# Antibody Fv variants against a MazG catalytic core domain protein

The target is the NTP pyrophosphohydrolase MazG putative catalytic core domain-containing protein from Bacillales.

Target sequence: MQRKEIRMKDTQEHYQRFQEEMGFDQFDRTSYKEHKMFLLYIHMLLTTEVAEIAEEFRHLFKQTETSIREGKDELEAFEESKKIINESLGKELADCLAYLCKLSNYFDYNLEDELYKKLNEIKEERRQT

Starting design: VH: QVQLQESGPGLVKPSETLSLTCTVSGFSVRNKMLHWVRQAPGKGLEWLGVILGKDLTFYNTPFTSRLTISVDTSKNQFSLKLSSVTAADTAVYYCARSRKRRIAHWGQGTLVTVSS VL: EIVLTQSPDFQSVTPKEKVTITCRASQSVGNILHWYQQKPDQSPKLLIKHASTLESGIPSRFSGSGSGTDFTLTINSLEAEDAATYYCQQHLQMPLTFGQGTKLEIK

Modelled complex:
């Protein structure tokens, strides 16, 4: 095989093994208080990673608009600015995915299955209207 | 250039409320992890708590009944209130911001003395 | 709560010598362990992030090592300006915790 198909579950399992190898998420699993603190903290971390994406977009638009004021074509300026943020935006998206995997593994969700359930619900709602 | 600056009264009477403000420039306080840390004279660093957004907070266990951290996005500030203070609350108070699970930006600190 | 215990509490050192400070965590923190330097009347300054990564602008005589529960800060050739108090700090989980500090003085 020249390329292996990667399922969302395979990514979730890989992330779980990585966390165990690093010694992350070591807390008293018999303590309600420690479960609460873990979940609230992961939610806070995910929220700030989403805010980092917004900062990347702010940089993108500021750079694009500066180039336009300097006389560059709008779409050309935008495409060039997207290349500048490409690596950093990818890292922020990966951080978001990592925290989603952490939450999904905690609750034993299959993210792909949950997504397909939601997509089917949206389709059914449209048929009823 | 990121800057955080603490301000507020340097002297507070016992049983009253200690109130400090952190004024921020170089980033928006909106949806950032914003911390208060203190240091009693000659002692180590003590983390007080963190806020994210309007009302998502973690307070260190000894302070859960006395501490309030809040954010004012229109002024780009966040604040600390510590009620029912005693001499044990005398310390230098630092505001700080964290990213990627580390604190890299600290205020200069402000000394608050609790004394009659 | 994750307790961080530093050793030693205090050390009087000679310039140019190697200094080693340890930090032991009561449970694994992976590599989410940072080292701060604090000089008198100053705020803490980040030296080492994620156990071993030198913060930008920090002299290369500083290094960090370890993972899990046992961490070391090393100053390979002490300068007079390195007289300060050093703290380890974990950011893996709330509440955030600091070690008790290690004060370095020049002989």
């Amino acid at each position: 095989m020249q390329r292996k198909e990667i399922r969302m579950k395979d990514t979730q399992e890989h992330y779980q093994r990585f966390q165990e190898e690093m010694g992350f998420d070591q807390f008293d699993r018999t303590s309600y208080k420690e479960h609460k603190m873990f979940l609230l903290y992961i939610h806070m971390l995910l929220t700030t990673e989403v805010a980092e994406i917004a900062e990347e977009f702010r940089h993108l638009f500021k750079q694009t608009e500066t180039s336009i004021r300097e006389g560059k074509d709008e779409l050309e300026a935008f495409e060039e600015s997207k290349k500048i943020i490409n690596e950093s935006l990818g890292k922020e998206l990966a951080d978001c995915l990592a925290y989603l995997c952490k939450l999904s593994n905690y609750f034993d969700y299959n993210l792909e299955d949950e997504l397909y359930k939601k997509l089917n619900e949206i389709k059914e709602e449209r048929r009823q209207t | 250039q990121v800057q955080l600056q603490e301000s507020g009264p340097g002297l507070v009477k016992p049983s009253e409320t200690l109130s400090l403000t952190c004024t921020v420039s170089g980033f928006s306080v909106r949806n950032k992890m914003l911390h208060w840390v203190r240091q009693a004279p000659g002692k180590g660093l003590e983390w007080l708590g963190v806020i994210l957004g309007k009302d998502l907070t973690f307070y260190n266990t000894p302070f859960t009944s006395r501490l309030t951290i809040s954010v004012d996005t229109s002024k780009n500030q966040f604040s600390l209130k510590l009620s029912s203070v005693t001499a044990a609350d005398t310390a230098v108070y630092y505001c700080a911001r964290s990213r990627k699970r580390r604190i890299a930006h600290w205020g200069q600190g402000t000394l608050v003395t609790v004394s009659s | 709560e994750i307790v961080l215990t530093q050793s030693p509490d205090f050390q009087s050192v000679t310039p140019k010598e190697k200094v080693t400070i340890t930090c032991r965590a009561s449970q694994s923190v992976g590599n989410i362990l940072h080292w701060y330097q604090q000089k008198p009347d100053q705020s803490p300054k980040l030296l080492i992030k994620h156990a071993s990564t030198l913060e930008s602008g920090i002299p290369s005589r500083f290094s960090g090592s370890g993972s899990g529960t046992d961490f070391t800060l090393t100053i390979n050739s002490l300068e007079a300006e390195d007289a300060a108090t050093y703290y380890c700090q974990q950011h893996l989980q709330m509440p955030l915790t600091f070690g008790q500090g290690t004060k370095l003085e020049i002989k």

All structures and effects on binding come from computational prediction, not measurement.

## The heavy chain against the target helices

Design 1, with heavy Asn31→Arg, Phe58→Trp and Lys100→Asn (each chain numbered sequentially), is predicted to grip the target less tightly than the start, which remains the working design. No reliable pose emerges. Heavy Lys100 in CDR-H3 originally forms salt bridges with target Glu49, Glu92 and Asp95, so losing its charge is one plausible cause.

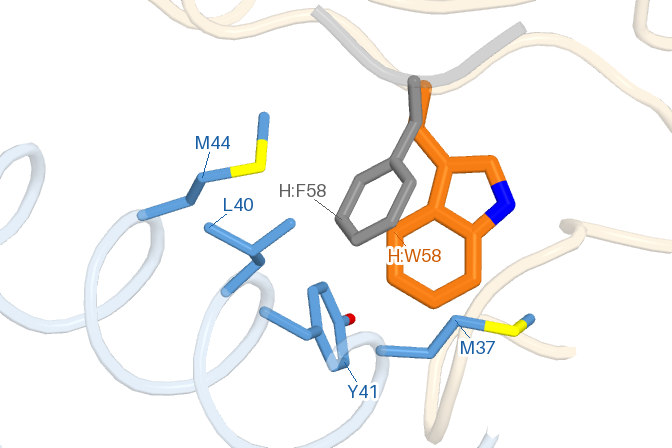
Heavy Phe58→Trp, with the old side chain gray, the new one orange, and target Met37, Leu40, Tyr41 and Met44 blue. Each close-up shows one of several predicted models, with close polar atoms joined by dashes; the text follows the consensus of the predictions, so the two can differ.

For design 2, heavy Asn31→Asp and Leu56→Asn, predicted affinity rises, making it the working design. Heavy position 31 in CDR-H1 stays peripheral, and Asn56 in CDR-H2 rests on target Met44 as leucine did. Light Ser28 gains a hydrogen bond to the target Met22 backbone, but heavy Arg97 loses a salt bridge, so the contacts offer no clear explanation.

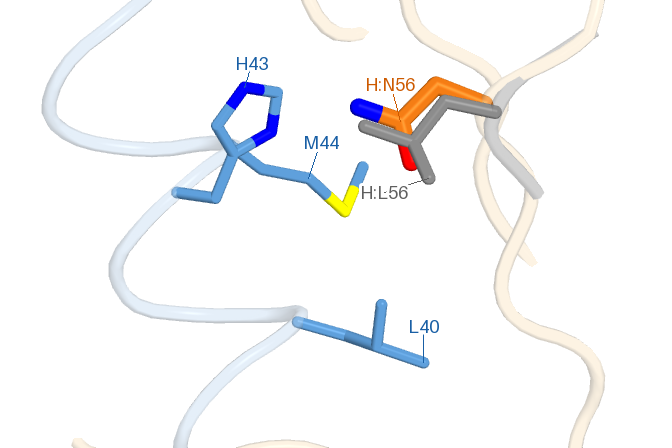
Heavy Leu56→Asn beside target Leu40, His43 and Met44.

Heavy Asp31→Gln, Lys100→Glu and Arg101→His render design 3 less potent in modelled binding. Heavy Gln31 and His101 gain hydrogen bonds to target Thr48 and Tyr99, respectively, but heavy Glu100 loses all the lysine's salt bridges. An acid facing the target's acidic cluster probably outweighs those gains.

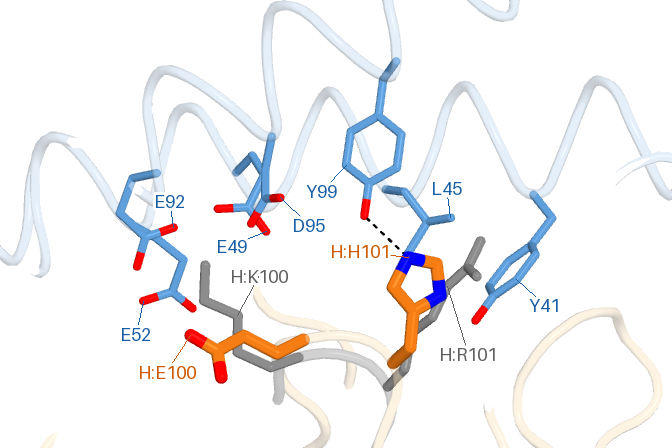
Heavy Arg101→His and Lys100→Glu with target Leu45, Glu49, Glu92, Asp95 and Tyr99.

Following heavy Leu52→Val and Phe58→Ala with light Met94→Leu, predicted binding is enhanced, and design 4 becomes the working design. In CDR-H2, the smaller Val52 still covers target Met44, Thr47 and Thr48, while Ala58 largely releases target Met37. Light Leu94 in CDR-L3 picks up that methionine while holding target Tyr41, and heavy Asn56 gains a hydrogen bond to target His43. Together these changes may seat the loops better.

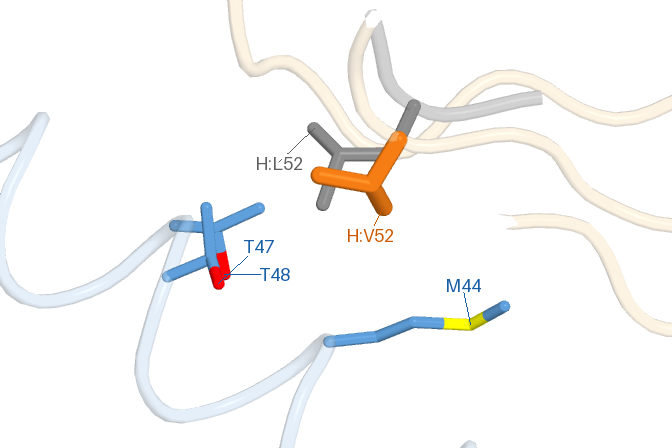
Heavy Leu52→Val against target Met44, Thr47 and Thr48.

## The hydrophobic patch around target Met44

In design 5, the computed effect of heavy Met33→Val and light Gln27→Thr is a large reduction in binding. Heavy Met33 in CDR-H1 spans target Tyr41, Met44, Leu45 and Thr48, whereas the short valine reaches only Thr48. Light Thr27 in CDR-L1 loses glutamine's hydrogen bond to the target Gln26 backbone. Lost reach at either site could be responsible.

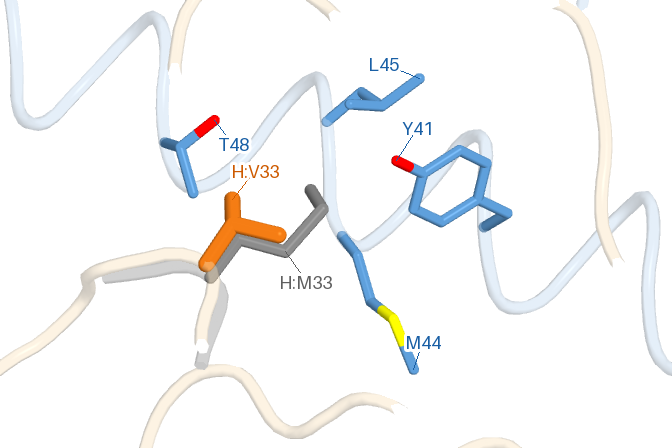
Heavy Met33→Val against target Tyr41, Met44, Leu45 and Thr48.

Prediction places design 6, heavy Val50→Tyr and Asn56→Ile with light Gln27→Leu, far below the working design. Its pose is too uncertain to assign contacts. Tyrosine may crowd the CDR-H2 site where heavy Val50 meets target Met44, and the other two mutations remove side chains that hydrogen-bond to the target.

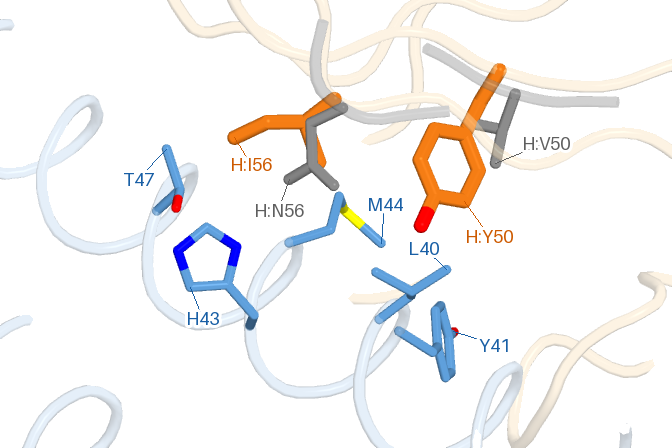
Heavy Asn56→Ile and Val50→Tyr near target Tyr41, His43 and Met44.

Design 7, with heavy Val50→Trp, Asn56→Phe and Arg99→Pro, is expected to grip the target far less tightly. Both aromatic rings contact target Met44, while heavy Met33 loses it, which suggests crowding. The hydrogen bond to target His43 also disappears, and proline in CDR-H3 cannot keep arginine's salt bridge to target Glu52.

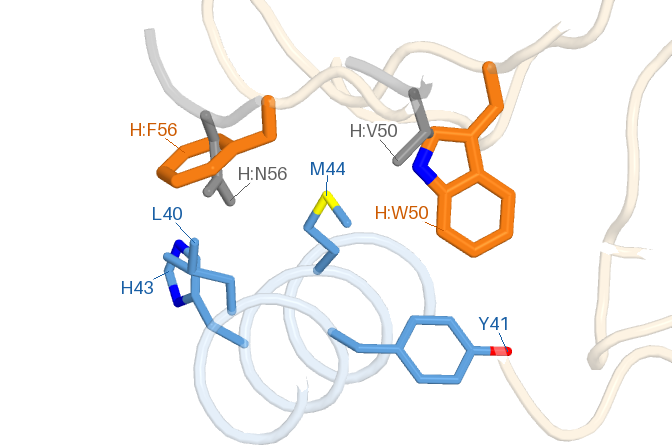
Heavy Asn56→Phe and Val50→Trp with target Leu40, Tyr41, His43 and Met44.

For design 8, heavy Met33→Leu with light Leu92→Val and Pro95→Val, computed affinity falls. Branched heavy Leu33 keeps target Met44 and Thr48 but misses Tyr41 and Leu45. In CDR-L3, Val92 gives up target Phe24 and Val95 gives up target Met37. All three remain nonpolar, so side-chain shape appears to matter.

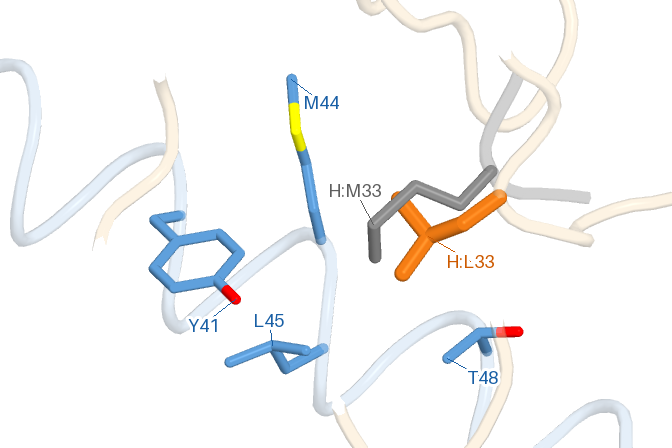
Heavy Met33→Leu against target Tyr41, Met44, Leu45 and Thr48.

## The light chain and the target Phe24 loop

Heavy Arg99→His and light Leu92→Trp make design 9 a less potent binder in the prediction. Light Trp92 keeps target Phe24 and adds a hydrogen bond to target Asp25. However, heavy His99 trades the salt bridge with target Glu52 for a hydrogen bond and packing, and heavy Lys100 loses its bridge to target Asp95. The effects of weaker charge pairing and added bulk cannot be separated.

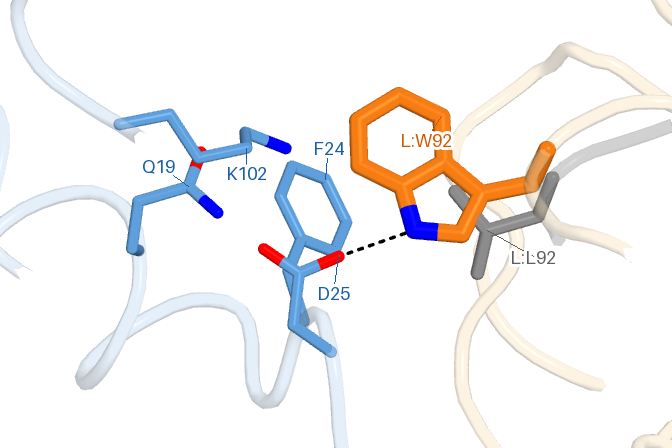
Light Leu92→Trp among target Gln19, Phe24, Asp25 and Lys102.

Following light Val29→Asp, Gln93→Lys and Pro95→Tyr in design 10, modelled binding is greatly reduced. Light Lys93 lies against target Tyr41, but Asp29 loses a faint contact with target Phe24, and Tyr95 leaves target Met37. The pose shifts, and heavy Met33 and Val50 both lose target Met44. Light Pro95 may help shape CDR-L3, although it is never changed alone.

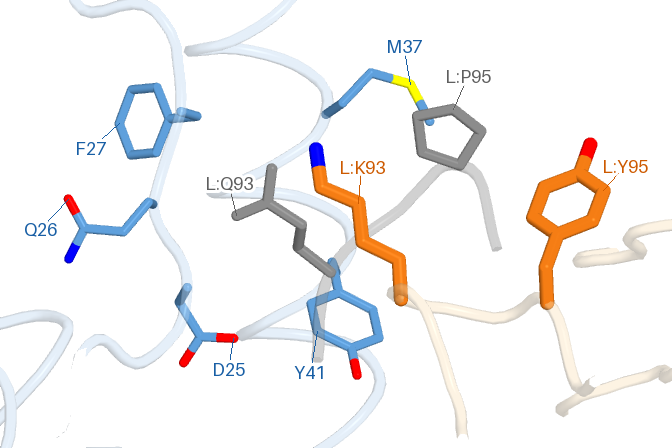
Light Gln93→Lys and Pro95→Tyr with target Asp25, Gln26, Phe27, Met37 and Tyr41.

## CDR-H3 near target Leu45 and Glu52

The predicted effect of heavy Arg30→Ser and Arg101→Thr with light Gln93→Thr, design 11, is roughly neutral, so design 4 stays in place. Heavy position 30 has no lasting contact either way, and light position 93 remains marginal. Heavy Thr101 loosens contact with target Leu45 but removes a positive charge near target Lys102, and these changes may cancel.

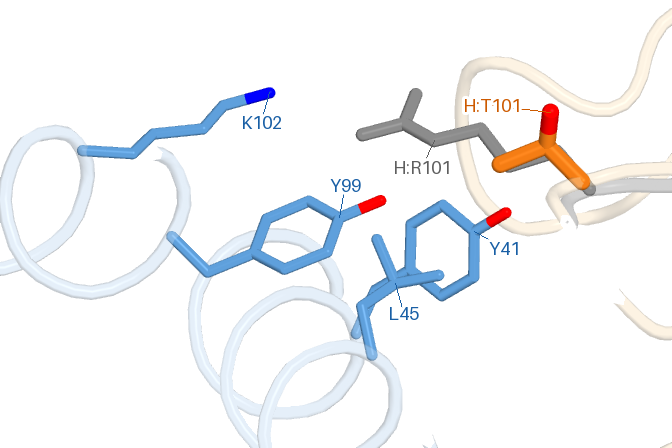
Heavy Arg101→Thr near target Tyr41, Leu45, Tyr99 and Lys102.

Modelling places design 12, heavy Val50→Ile and Arg101→Phe with light Gln93→Asn, about level with the working design, and it is not kept. Heavy Ile50 retains target Met44, and light Asn93 only grazes the target. Heavy Phe101 extends arginine's contact with target Leu45 to Tyr41 and Tyr99, yet this extra packing brings no evident net benefit.

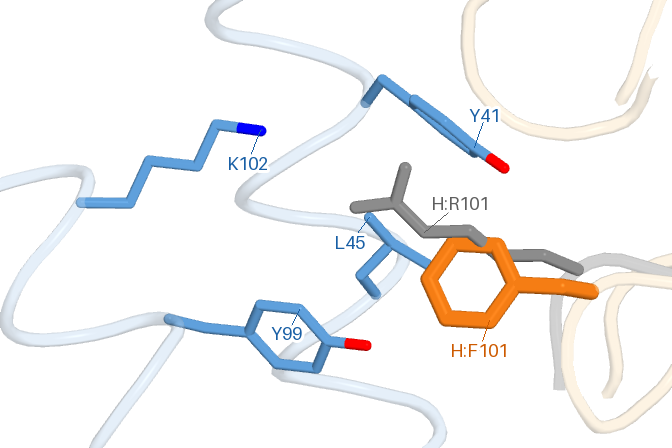
Heavy Arg101→Phe near target Tyr41, Leu45, Tyr99 and Lys102.

Design 13, with heavy Arg99→Tyr and Arg101→Gly plus light Ser28→Pro, is predicted to grip about as tightly and is also set aside. Heavy Tyr99 touches target Glu52 without a salt bridge, Gly101 leaves target Leu45, and light Pro28 loses the hydrogen bond to target Met22. Heavy Lys100 also drops its bridges to target Glu49 and Asp95. New contacts, including a salt bridge from heavy Lys32 to target Glu55, may compensate.

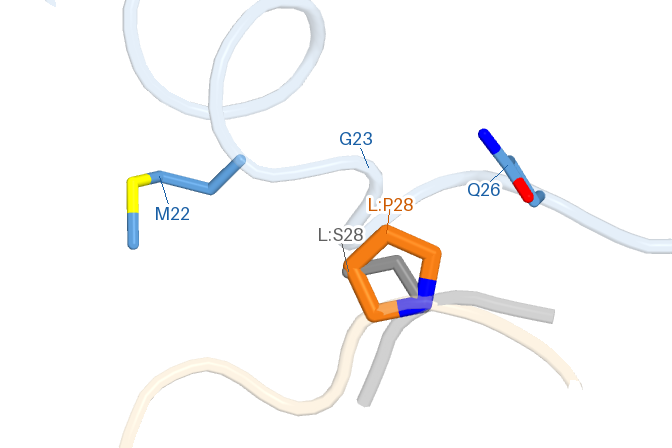
Light Ser28→Pro beside target Met22, Gly23 and Gln26.

## The CDR-H2 face and the acidic cluster

For design 14, heavy Val50→Leu and Val52→Glu with light Gln93→Asp, expected affinity falls. Both heavy residues keep their partners, but Glu52 sets a charge against target Met44, Thr47 and Thr48, which offer no countercharge. Light Asp93 lies near the like-charged target Asp25, and heavy Asn56 loses its hydrogen bond. Either acid could be costly.

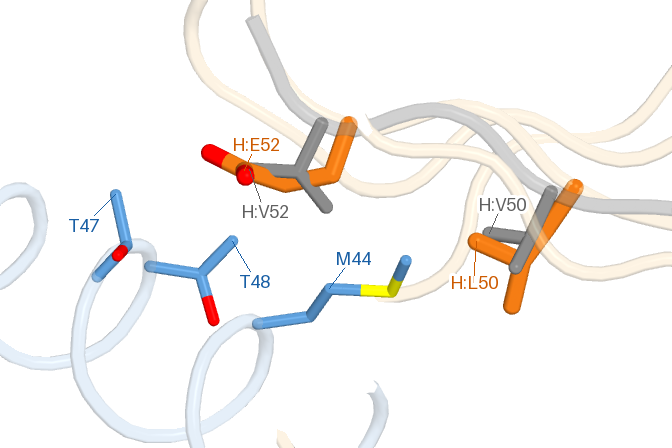
Heavy Val52→Glu and Val50→Leu against target Met44, Thr47 and Thr48.

Heavy Asn56→Gln, Ala58→Tyr and Arg101→Thr render design 15 more potent in predicted binding, and it becomes the working design. The longer heavy Gln56 hydrogen-bonds to target Thr47 as well as His43, and Tyr58 settles against target Met37, which alanine scarcely reached. Heavy Thr101 removes the charge near target Lys102, while heavy Lys32 and Arg99 gain salt bridges to target Glu55 and Glu92, respectively. Since Thr101 also occurs in the neutral design 11, the CDR-H2 pair may matter more, though no design isolates it.

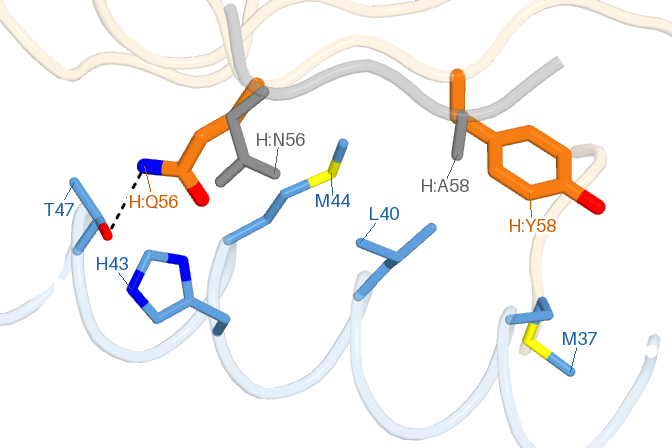
Heavy Asn56→Gln and Ala58→Tyr with target Met37, Leu40, His43, Met44 and Thr47.

Following heavy Lys100→Glu with light Asn31→Thr and Ile32→Thr in design 16, computed binding is reduced. Heavy Glu100 again loses the bridges to target Glu49, Glu92 and Asp95, consistent with charge repulsion. In CDR-L1, position 31 stays marginal, while the smaller, polar Thr32 loses most of isoleucine's contact with target Phe24.

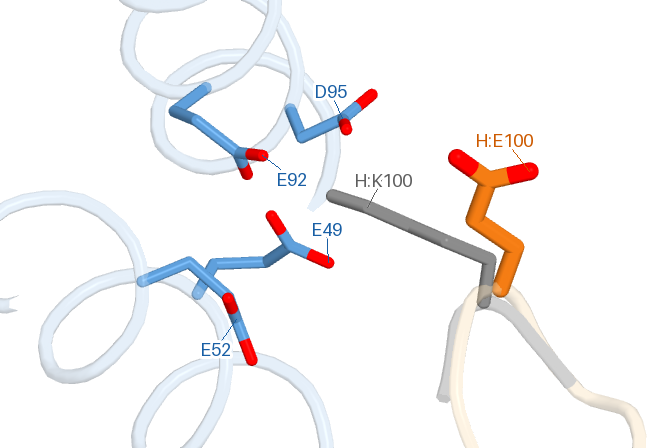
Heavy Lys100→Glu with target Glu49, Glu52, Glu92 and Asp95.

## The whole interface

Design 15 is the best overall, with a confidently modelled interface and predicted binding far better than the start. It differs from the start by heavy Asn31→Asp, Leu52→Val, Leu56→Gln, Phe58→Tyr and Arg101→Thr, and light Met94→Leu.

Final design: VH: QVQLQESGPGLVKPSETLSLTCTVSGFSVRDKMLHWVRQAPGKGLEWLGVIVGKDQTYYNTPFTSRLTISVDTSKNQFSLKLSSVTAADTAVYYCARSRKTRIAHWGQGTLVTVSS VL: EIVLTQSPDFQSVTPKEKVTITCRASQSVGNILHWYQQKPDQSPKLLIKHASTLESGIPSRFSGSGSGTDFTLTINSLEAEDAATYYCQQHLQLPLTFGQGTKLEIK

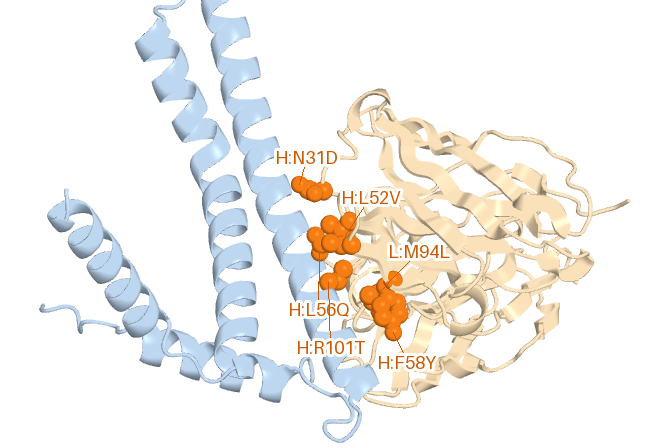
The final complex, with the target pale blue, the binder pale orange and side chains that differ from the start as orange spheres.

Because the mutations come in groups, preferences at single positions are inferences. The predictions favor close nonpolar cover of the target helix around Tyr41 and Met44: a long, flexible methionine at heavy 33 and compact aliphatic residues at heavy 50 and 52. Alongside, they favor an amide at heavy 56, preferably glutamine reaching target His43 and Thr47, with heavy Tyr58 and light Leu94 on target Met37. Light Ile32 and Leu92 cover target Phe24, and light His91 hydrogen-bonds to target Tyr41.

Opposite the target's acidic residues, the predictions favor positive charge, most consistently heavy Lys100, supported by heavy Lys32, Arg97 and Arg99. Heavy 101 tolerates very different side chains, and heavy 99 accepts tyrosine in one combination. The predictions disfavor removing or reversing the charge at heavy 100, branched residues at heavy 33, aromatics at heavy 50, acids at heavy 52 or light 93, and replacing light Leu92 or Pro95.